Fitting a nanobody to a DUF2922 protein from Oceanobacillus

How can a binder cover exposed oily side chains while satisfying the polar groups around them? That is the problem posed by this DUF2922 domain-containing protein from Oceanobacillus, where aromatic and aliphatic residues lie among amides and carboxylates. Every structure and binding change described here comes from a computer model, and none has been measured.

The target sequence, which may be one domain of the protein, is: MKITYSILYKNGHEDIVVQPLNDDNFKRIQKINGVIQTSIENNLDGRVTIGDESTDVKTIRLSEVARVHYQFSEE

The starting nanobody is: QVQLQESGGGLVQAGGSLRLSCAASGTLGYVLGRGWYRQAPGKERELVASIFSSGSTNYADSVKGRFTISRDNAKNTVYLQMNSLKPEDTAVYYCAVRRLLNPPSLSEKTYWGQGTQVTVSS

Modelled complex:
Amino acid sequence: MKITYSILYKNGHEDIVVQPLNDDNFKRIQKINGVIQTSIENNLDGRVTIGDESTDVKTIRLSEVARVHYQFSEE
Amino acid sequence: QVQLQESGGGLVQAGGSLRLSCAASGTLGYVLGRGWYRQAPGKERELVASIFSSGSTNYADSVKGRFTISRDNAKNTVYLQMNSLKPEDTAVYYCAVRRLLNPPSLSEKTYWGQGTQVTVSS
């Protein structure tokens, strides 16, 4: 199980970040998604770190984000 | 629209074994996990065993070493092997599916079977 973030920045650049979901990280990812929603909705300067912790992560400055698209996928 | 069909319950003597099955049908979507819960008369429903989409398992302390949860994804079926049964295991057993509904919030909804009676006589 994975969640894929497609992040559009205010300057027009995009990132695609794949976040694994498991029983160890599920609650943490719920909180991260809450921070994303709150920061975009209220125009706050927040930061989140998402991705595969062992291979590829990104730290996202949420004040620079215009939109996030979320998708589930199986392995 | 998830439908769950349980089978395998019944009457068994203490020390005996039973195997519960739960076949899922309908639109499952993305499934976080599946599990078995039980409810004895006058008690709250409690978790017995669960299996997450990754295959990780969790058990109630009272059943560890005696019960095993497993799955057959091709049949959309989850099993509970119950060994060394005790009278305190007597309950209605419910299977459950934890369905993931909303990617942004990671919200979930639990769907329940009708229950199957397990009675362990001394």
């Amino acid at each position: 199980m994975k969640i894929t973030y497609s992040i559009l920045y205010k300057n027009g650049h995009e990132d695609i970040v794949v976040q694994p979901l498991n029983d160890d990280n599920f609650k943490r990812i719920q909180k991260i998604n809450g921070v994303i929603q709150t920061s975009i909705e209220n125009n706050l300067d927040g930061r989140v770190t998402i991705g595969d912790e062992s291979t590829d992560v990104k730290t996202i400055r949420l004040s620079e984000v215009a939109r996030v698209h979320y998708q589930f996928s199986e392995e | 629209q998830v439908q769950l069909q349980e089978s395998g319950g019944g009457l068994v003597q203490a020390g005996g074994s039973l195997r519960l099955s739960c076949a899922a049908s309908g639109t499952l979507g993305y499934v976080l996990g599946r599990g078995w819960y039980r409810q004895a008369p006058g008690k709250e429903r409690e978790l017995v065993a669960s299996i997450f989409s990754s295959g990780s398992t969790n058990y109630a302390d009272s059943v560890k070493g005696r019960f095993t949860i497993s799955r057959d994804n091709a049949k959309n079926t989850v099993y509970l092997q119950m060994n060394s049964l005790k009278p305190e295991d007597t309950a209605v057993y419910y299977c459950a599916v934890r369905r993931l509904l909303n990617p942004p919030s990671l919200s979930e909804k639990t769907y329940w079977g009708q229950g199957t009676q397990v009675t362990v006589s001394s």

Residues are numbered sequentially along each chain, without an antibody numbering scheme. At the start, the binder's CDR1 places Y30 against target M1, F72, S73 and E74, and L32 against target F26. In CDR2, F52 meets target N22 and D23. CDR3 reaches across the target's helical F26, Q30 and N33 to its strand residues Y70 and F72. Each design is compared with its parent, the best design up to that point.

What does L100I do in CDR3? Predicted binding is essentially unchanged. Isoleucine lies against target F26 and F72 just as leucine does, so moving the side chain's branch makes little difference here. The starting design remains the parent.

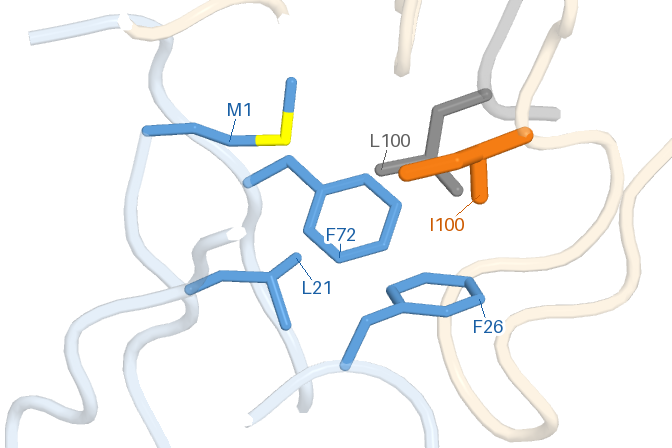
L100I near target M1, L21, F26 and F72, with the old side chain gray, the new one orange and target residues blue. Dashes in these pictures mark polar contacts in a single prediction; a bond that most other predictions lack is treated as absent in the text.

How does F52Y/P103F/S105R fare? It comes out ahead in the prediction and becomes the parent. Binder S105 only grazes target Q30, whereas the longer arginine lies along target Q37 and hydrogen-bonds to T38. Binder F103 keeps proline's contact with target F72 but gives up Y70 and a backbone hydrogen bond to N33. Binder Y52 retains target D23 and loses N22. Aromatic contact and added polar reach could both help, but this design cannot separate the substitutions.

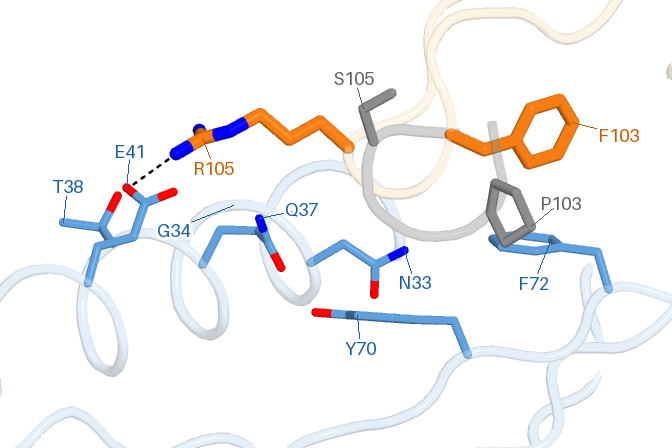
S105R and P103F with target N33, G34, Q37, T38, E41, Y70 and F72.

What happens with Y30K/L32F/L100T? The predicted effect is strongly negative, and the model cannot place the binder reliably. In the parent, Y30 spans target M1 and F72 through E74, L32 meets N22, D23 and F26, and L100 touches M1 and F26. Removing a ring, enlarging one leucine and making another smaller and more polar could each disturb this largely nonpolar fit.

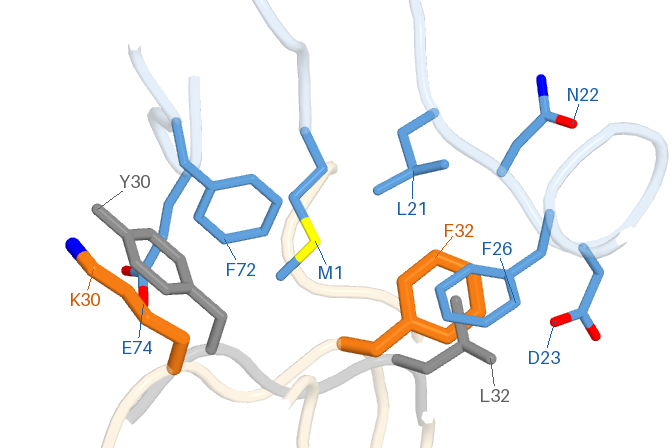
L32F and Y30K with target M1, L21, N22, D23, F26, F72 and E74.

How about E108L, further along CDR3? It is predicted to diminish binding. Leucine touches target F26 as glutamate does, and binder L100 and N102 gain contacts. However, binder F103 leaves target F72, and P104 loses both Q37 and its backbone hydrogen bond to N33. An oily residue beside F26 seems to rearrange the loop at a net cost, so glutamate stays.

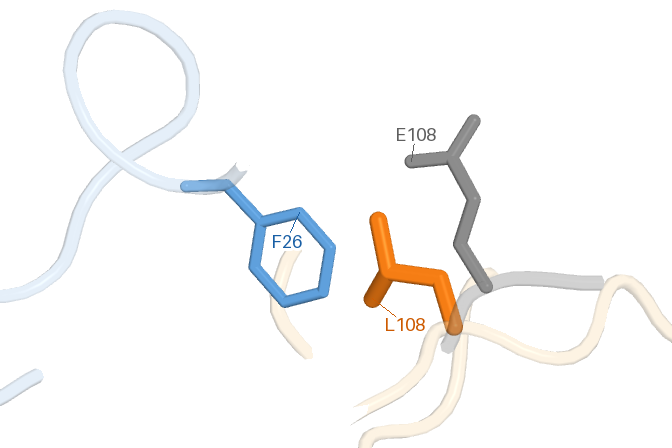
E108L beside target F26.

What if F103P restores the original proline? This design comes out far behind in the prediction, with no dependable bound arrangement. The parent's F103 rests against target F72, and losing that ring suggests that phenylalanine matters alongside Y52 and R105. Proline is tolerated in the starting design, so its effect evidently depends on the other residues.

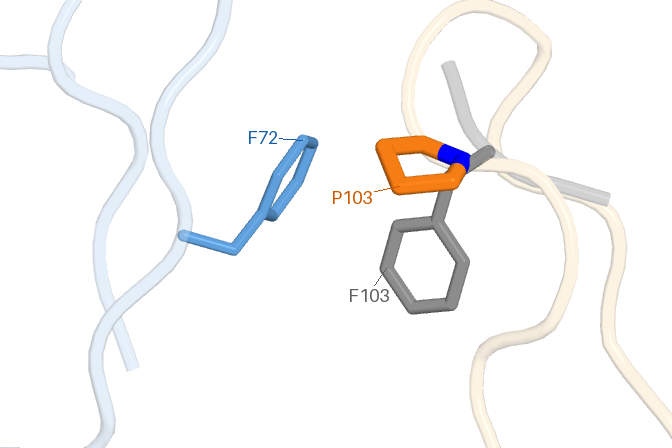
F103P beside target F72.

What does L32G do in CDR1? The predicted effect is negative, and the binder's placement becomes uncertain. Leucine touches target N22, D23 and F26, while glycine has no side chain to offer them. Lost surface and a looser backbone are both plausible causes.

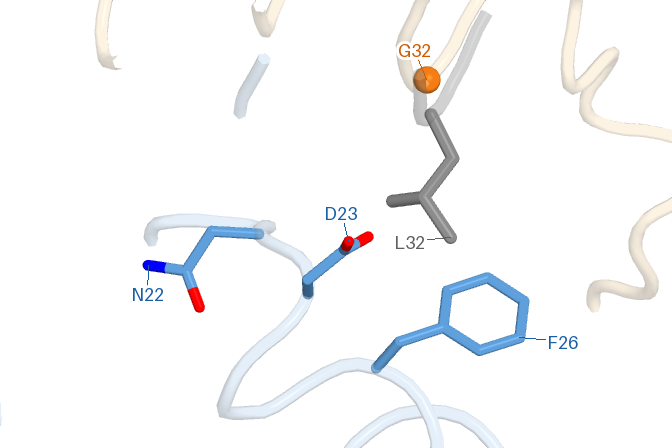
L32G with target N22, D23 and F26.

How does the interface respond to L106F? The substitution is predicted to diminish binding sharply, and no trustworthy complex emerges. Binder L106 sits among target L21, F26 and F72 while its backbone hydrogen-bonds to Q30. Phenylalanine is also hydrophobic, but its larger, flat ring probably fits this space poorly.

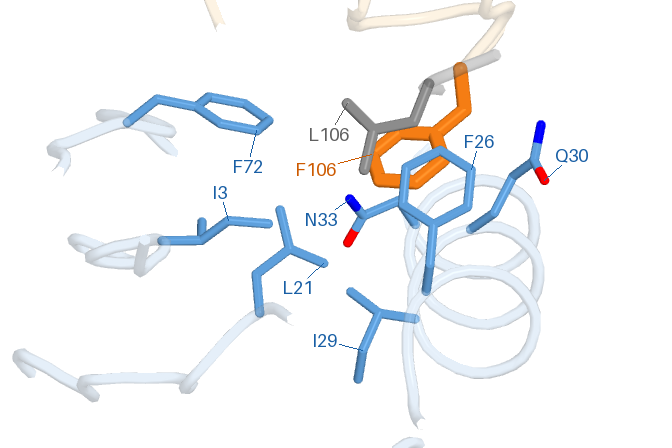
L106F with target I3, L21, F26, I29, Q30, N33 and F72.

What follows from P104S? The design falls far behind in the prediction, leaving the binding geometry unresolved. Binder P104 touches target Q37, Y70 and F72 and makes a backbone hydrogen bond to N33. Serine could in principle make that bond, but lacks the ring that likely both shapes the loop and covers the aromatics.

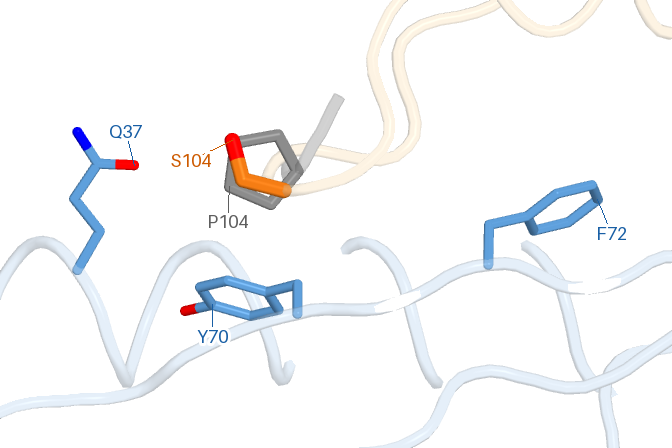
P104S with target Q37, Y70 and F72.

What about L32I/Y52D/L100S? The predicted effect is heavily negative, and the model settles on no convincing placement. Aspartate replaces a tyrosine lying against target D23, which could bring like charges together. Serine removes nonpolar surface facing target M1 and F26, and isoleucine reshapes the side chain by N22, D23 and F26. No single substitution can be blamed.

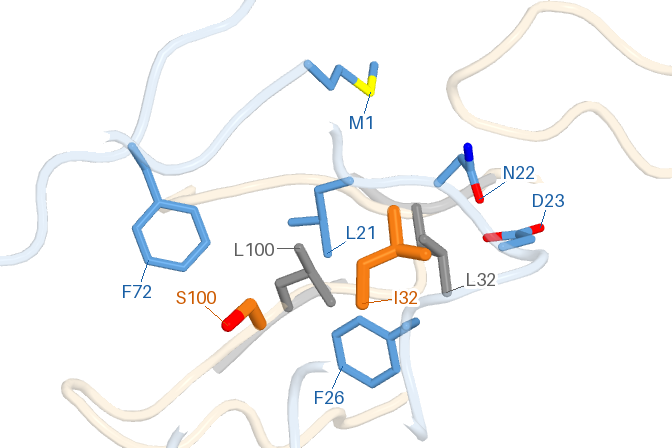
L32I and L100S with target M1, L21, N22, D23, F26 and F72.

What does L100I do in the present parent? It is predicted to boost binding greatly, and is carried forward. Both side chains touch target M1 and F26, while binder L32 loses N22 and D23, so the contacts do not explain the gain. Position 100 faces F26 and F72 in the starting design, where this substitution is neutral. Isoleucine's shape may suit the altered setting better.

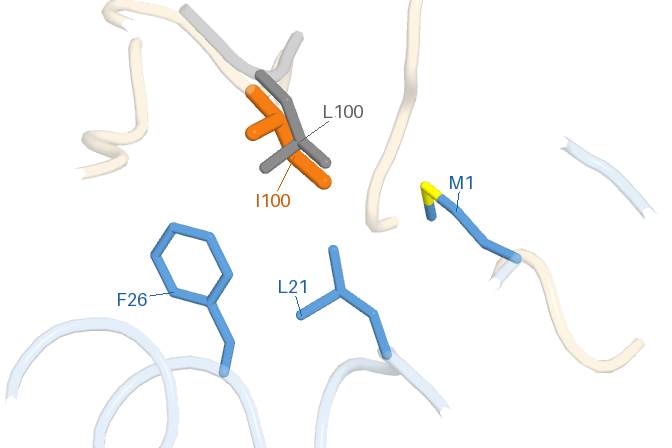
L100I with target M1, L21 and F26.

How does Y30M/I100Y/L106F compare? It lands far behind in the prediction, without a credible bound structure. Methionine removes the ring by target M1 and F72, and tyrosine adds bulk by M1 and F26. L106F, facing target L21, F26 and F72, is already costly alone in the previous parent and may be enough to explain the result.

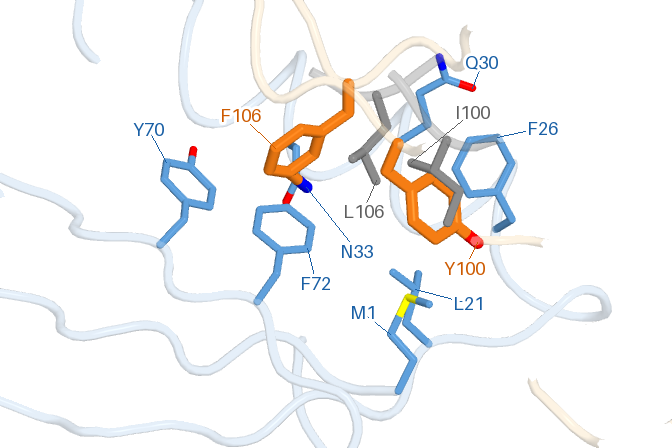
L106F and I100Y with target M1, L21, F26, Q30, N33, Y70 and F72.

What is the effect of V31I/F103V/R105G? These substitutions are predicted to diminish binding severely, and the new contacts cannot be read with confidence. Binder V31 only brushes target M1, but F103 rests on F72. In this parent, R105 lies along target Q37, hydrogen-bonds to T38 and forms a salt bridge with E41. Shortening the two CDR3 side chains is the likelier cause.

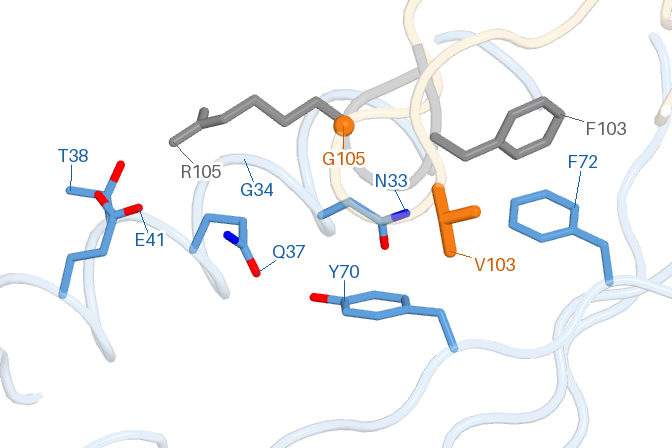
R105G and F103V with target N33, G34, Q37, T38, E41, Y70 and F72.

What does G29S do in CDR1? The predicted effect is positive, and this design becomes the parent. Serine, like glycine, hardly reaches target E74. Its neighbor Y30, however, gains a hydrogen bond to the backbone of target S73 and another from its own backbone to E74. Binder I100 picks up target L21 as L106 loses it, and P104 leaves Q37. Serine may act indirectly, by restricting the loop and positioning Y30.

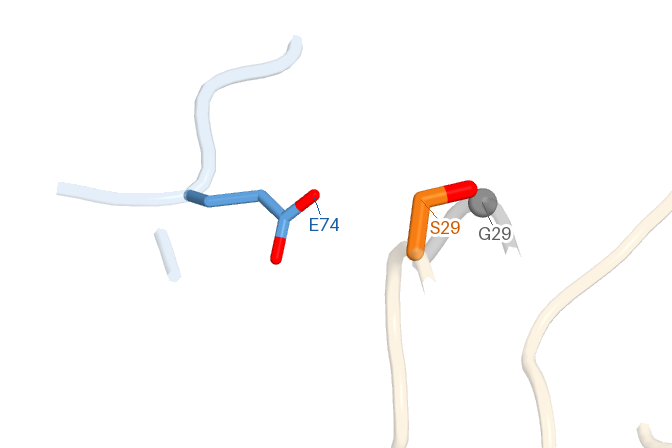
G29S beside target E74.

How does F103L fare? It comes out well behind in the prediction, by a large margin. Leucine keeps target F72 and adds Y70, and binder I100 and L106 gain nonpolar contacts. Yet binder Y30 loses its hydrogen bonds to the backbone of target F72 and S73, and P104 loses F72. Together with the proline and valine designs, this suggests that the aromatic ring helps hold the surrounding interface in place.

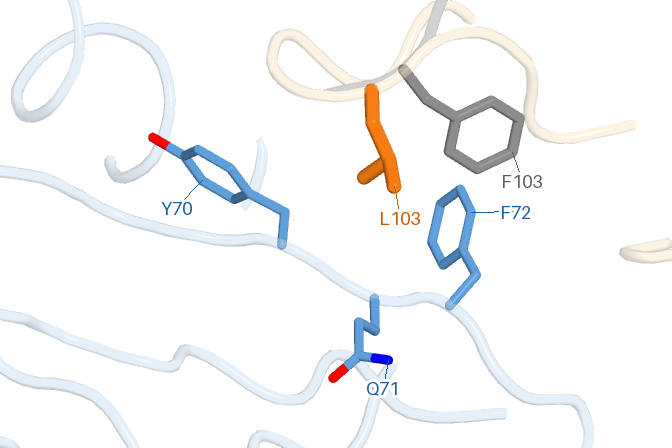
F103L with target Y70, Q71 and F72.

What does V31I do alone? The prediction stays about level, and the parent is kept. Either side chain only skims target M1, although binder Y30 loses its hydrogen bond to S73. This tolerance fits the idea that the CDR3 substitutions account for the loss in V31I/F103V/R105G.

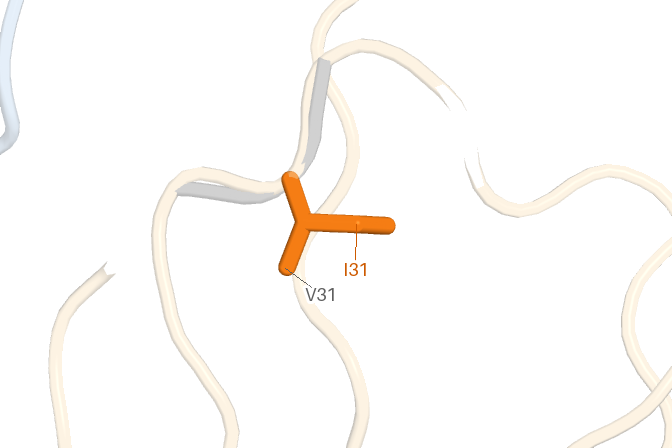
V31I, with no target residue close enough to be drawn.

And what of K109R in CDR3? It makes no appreciable difference to predicted binding, so lysine stays. Neither side chain maintains contact with the target, and the positive charge is conserved.

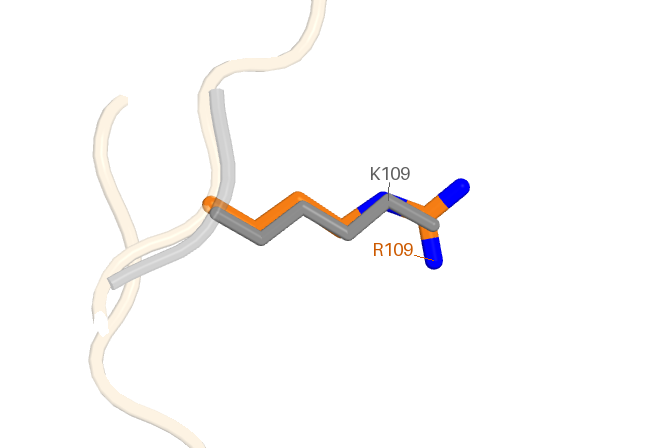
K109R, with no target residue near enough to show.

The best design overall carries G29S/F52Y/L100I/P103F/S105R. It comes out far ahead of the start in the prediction, with a confidently modelled interface.

Its sequence is: QVQLQESGGGLVQAGGSLRLSCAASGTLSYVLGRGWYRQAPGKERELVASIYSSGSTNYADSVKGRFTISRDNAKNTVYLQMNSLKPEDTAVYYCAVRRILNFPRLSEKTYWGQGTQVTVSS

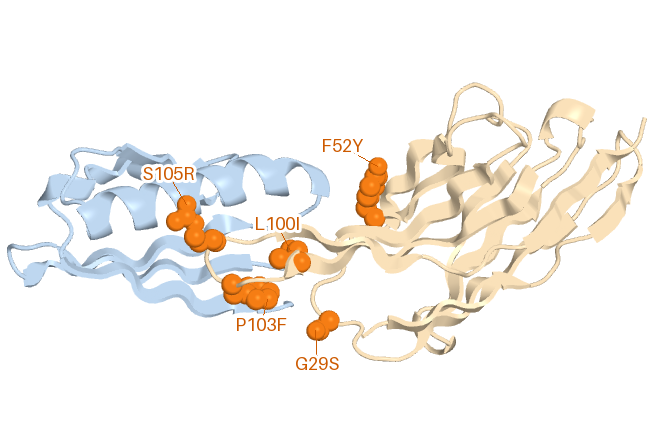
The whole final complex, with the target pale blue, the binder pale orange and side chains that differ from the start as orange spheres.

The predictions favor closely fitted nonpolar cover for target F26 and F72. On the binder, that means isoleucine at 100, phenylalanine at 103, proline at 104 and leucine at 106, with L32 also against F26. Backbone hydrogen bonds from P104 to target N33 and from L106 to Q30 accompany this core. At the strand's end, they favor S29 beside Y30, which hydrogen-bonds to target F72, S73 and E74.

Around the rim, the favored design places Y52 and an R98 salt bridge at target D23, and R105 along G34 and Q37, though these residues are not tested singly, nor is Y30. Conservative substitutions at 31 and 109 matter little. The predictions argue against losing the rings at 103 and 104, stripping the side chain from 32, putting phenylalanine at 106 or replacing E108 with leucine. Shape appears to count for more than added hydrophobic contact, and a substitution that is neutral in one parent deserves another look when its surroundings change.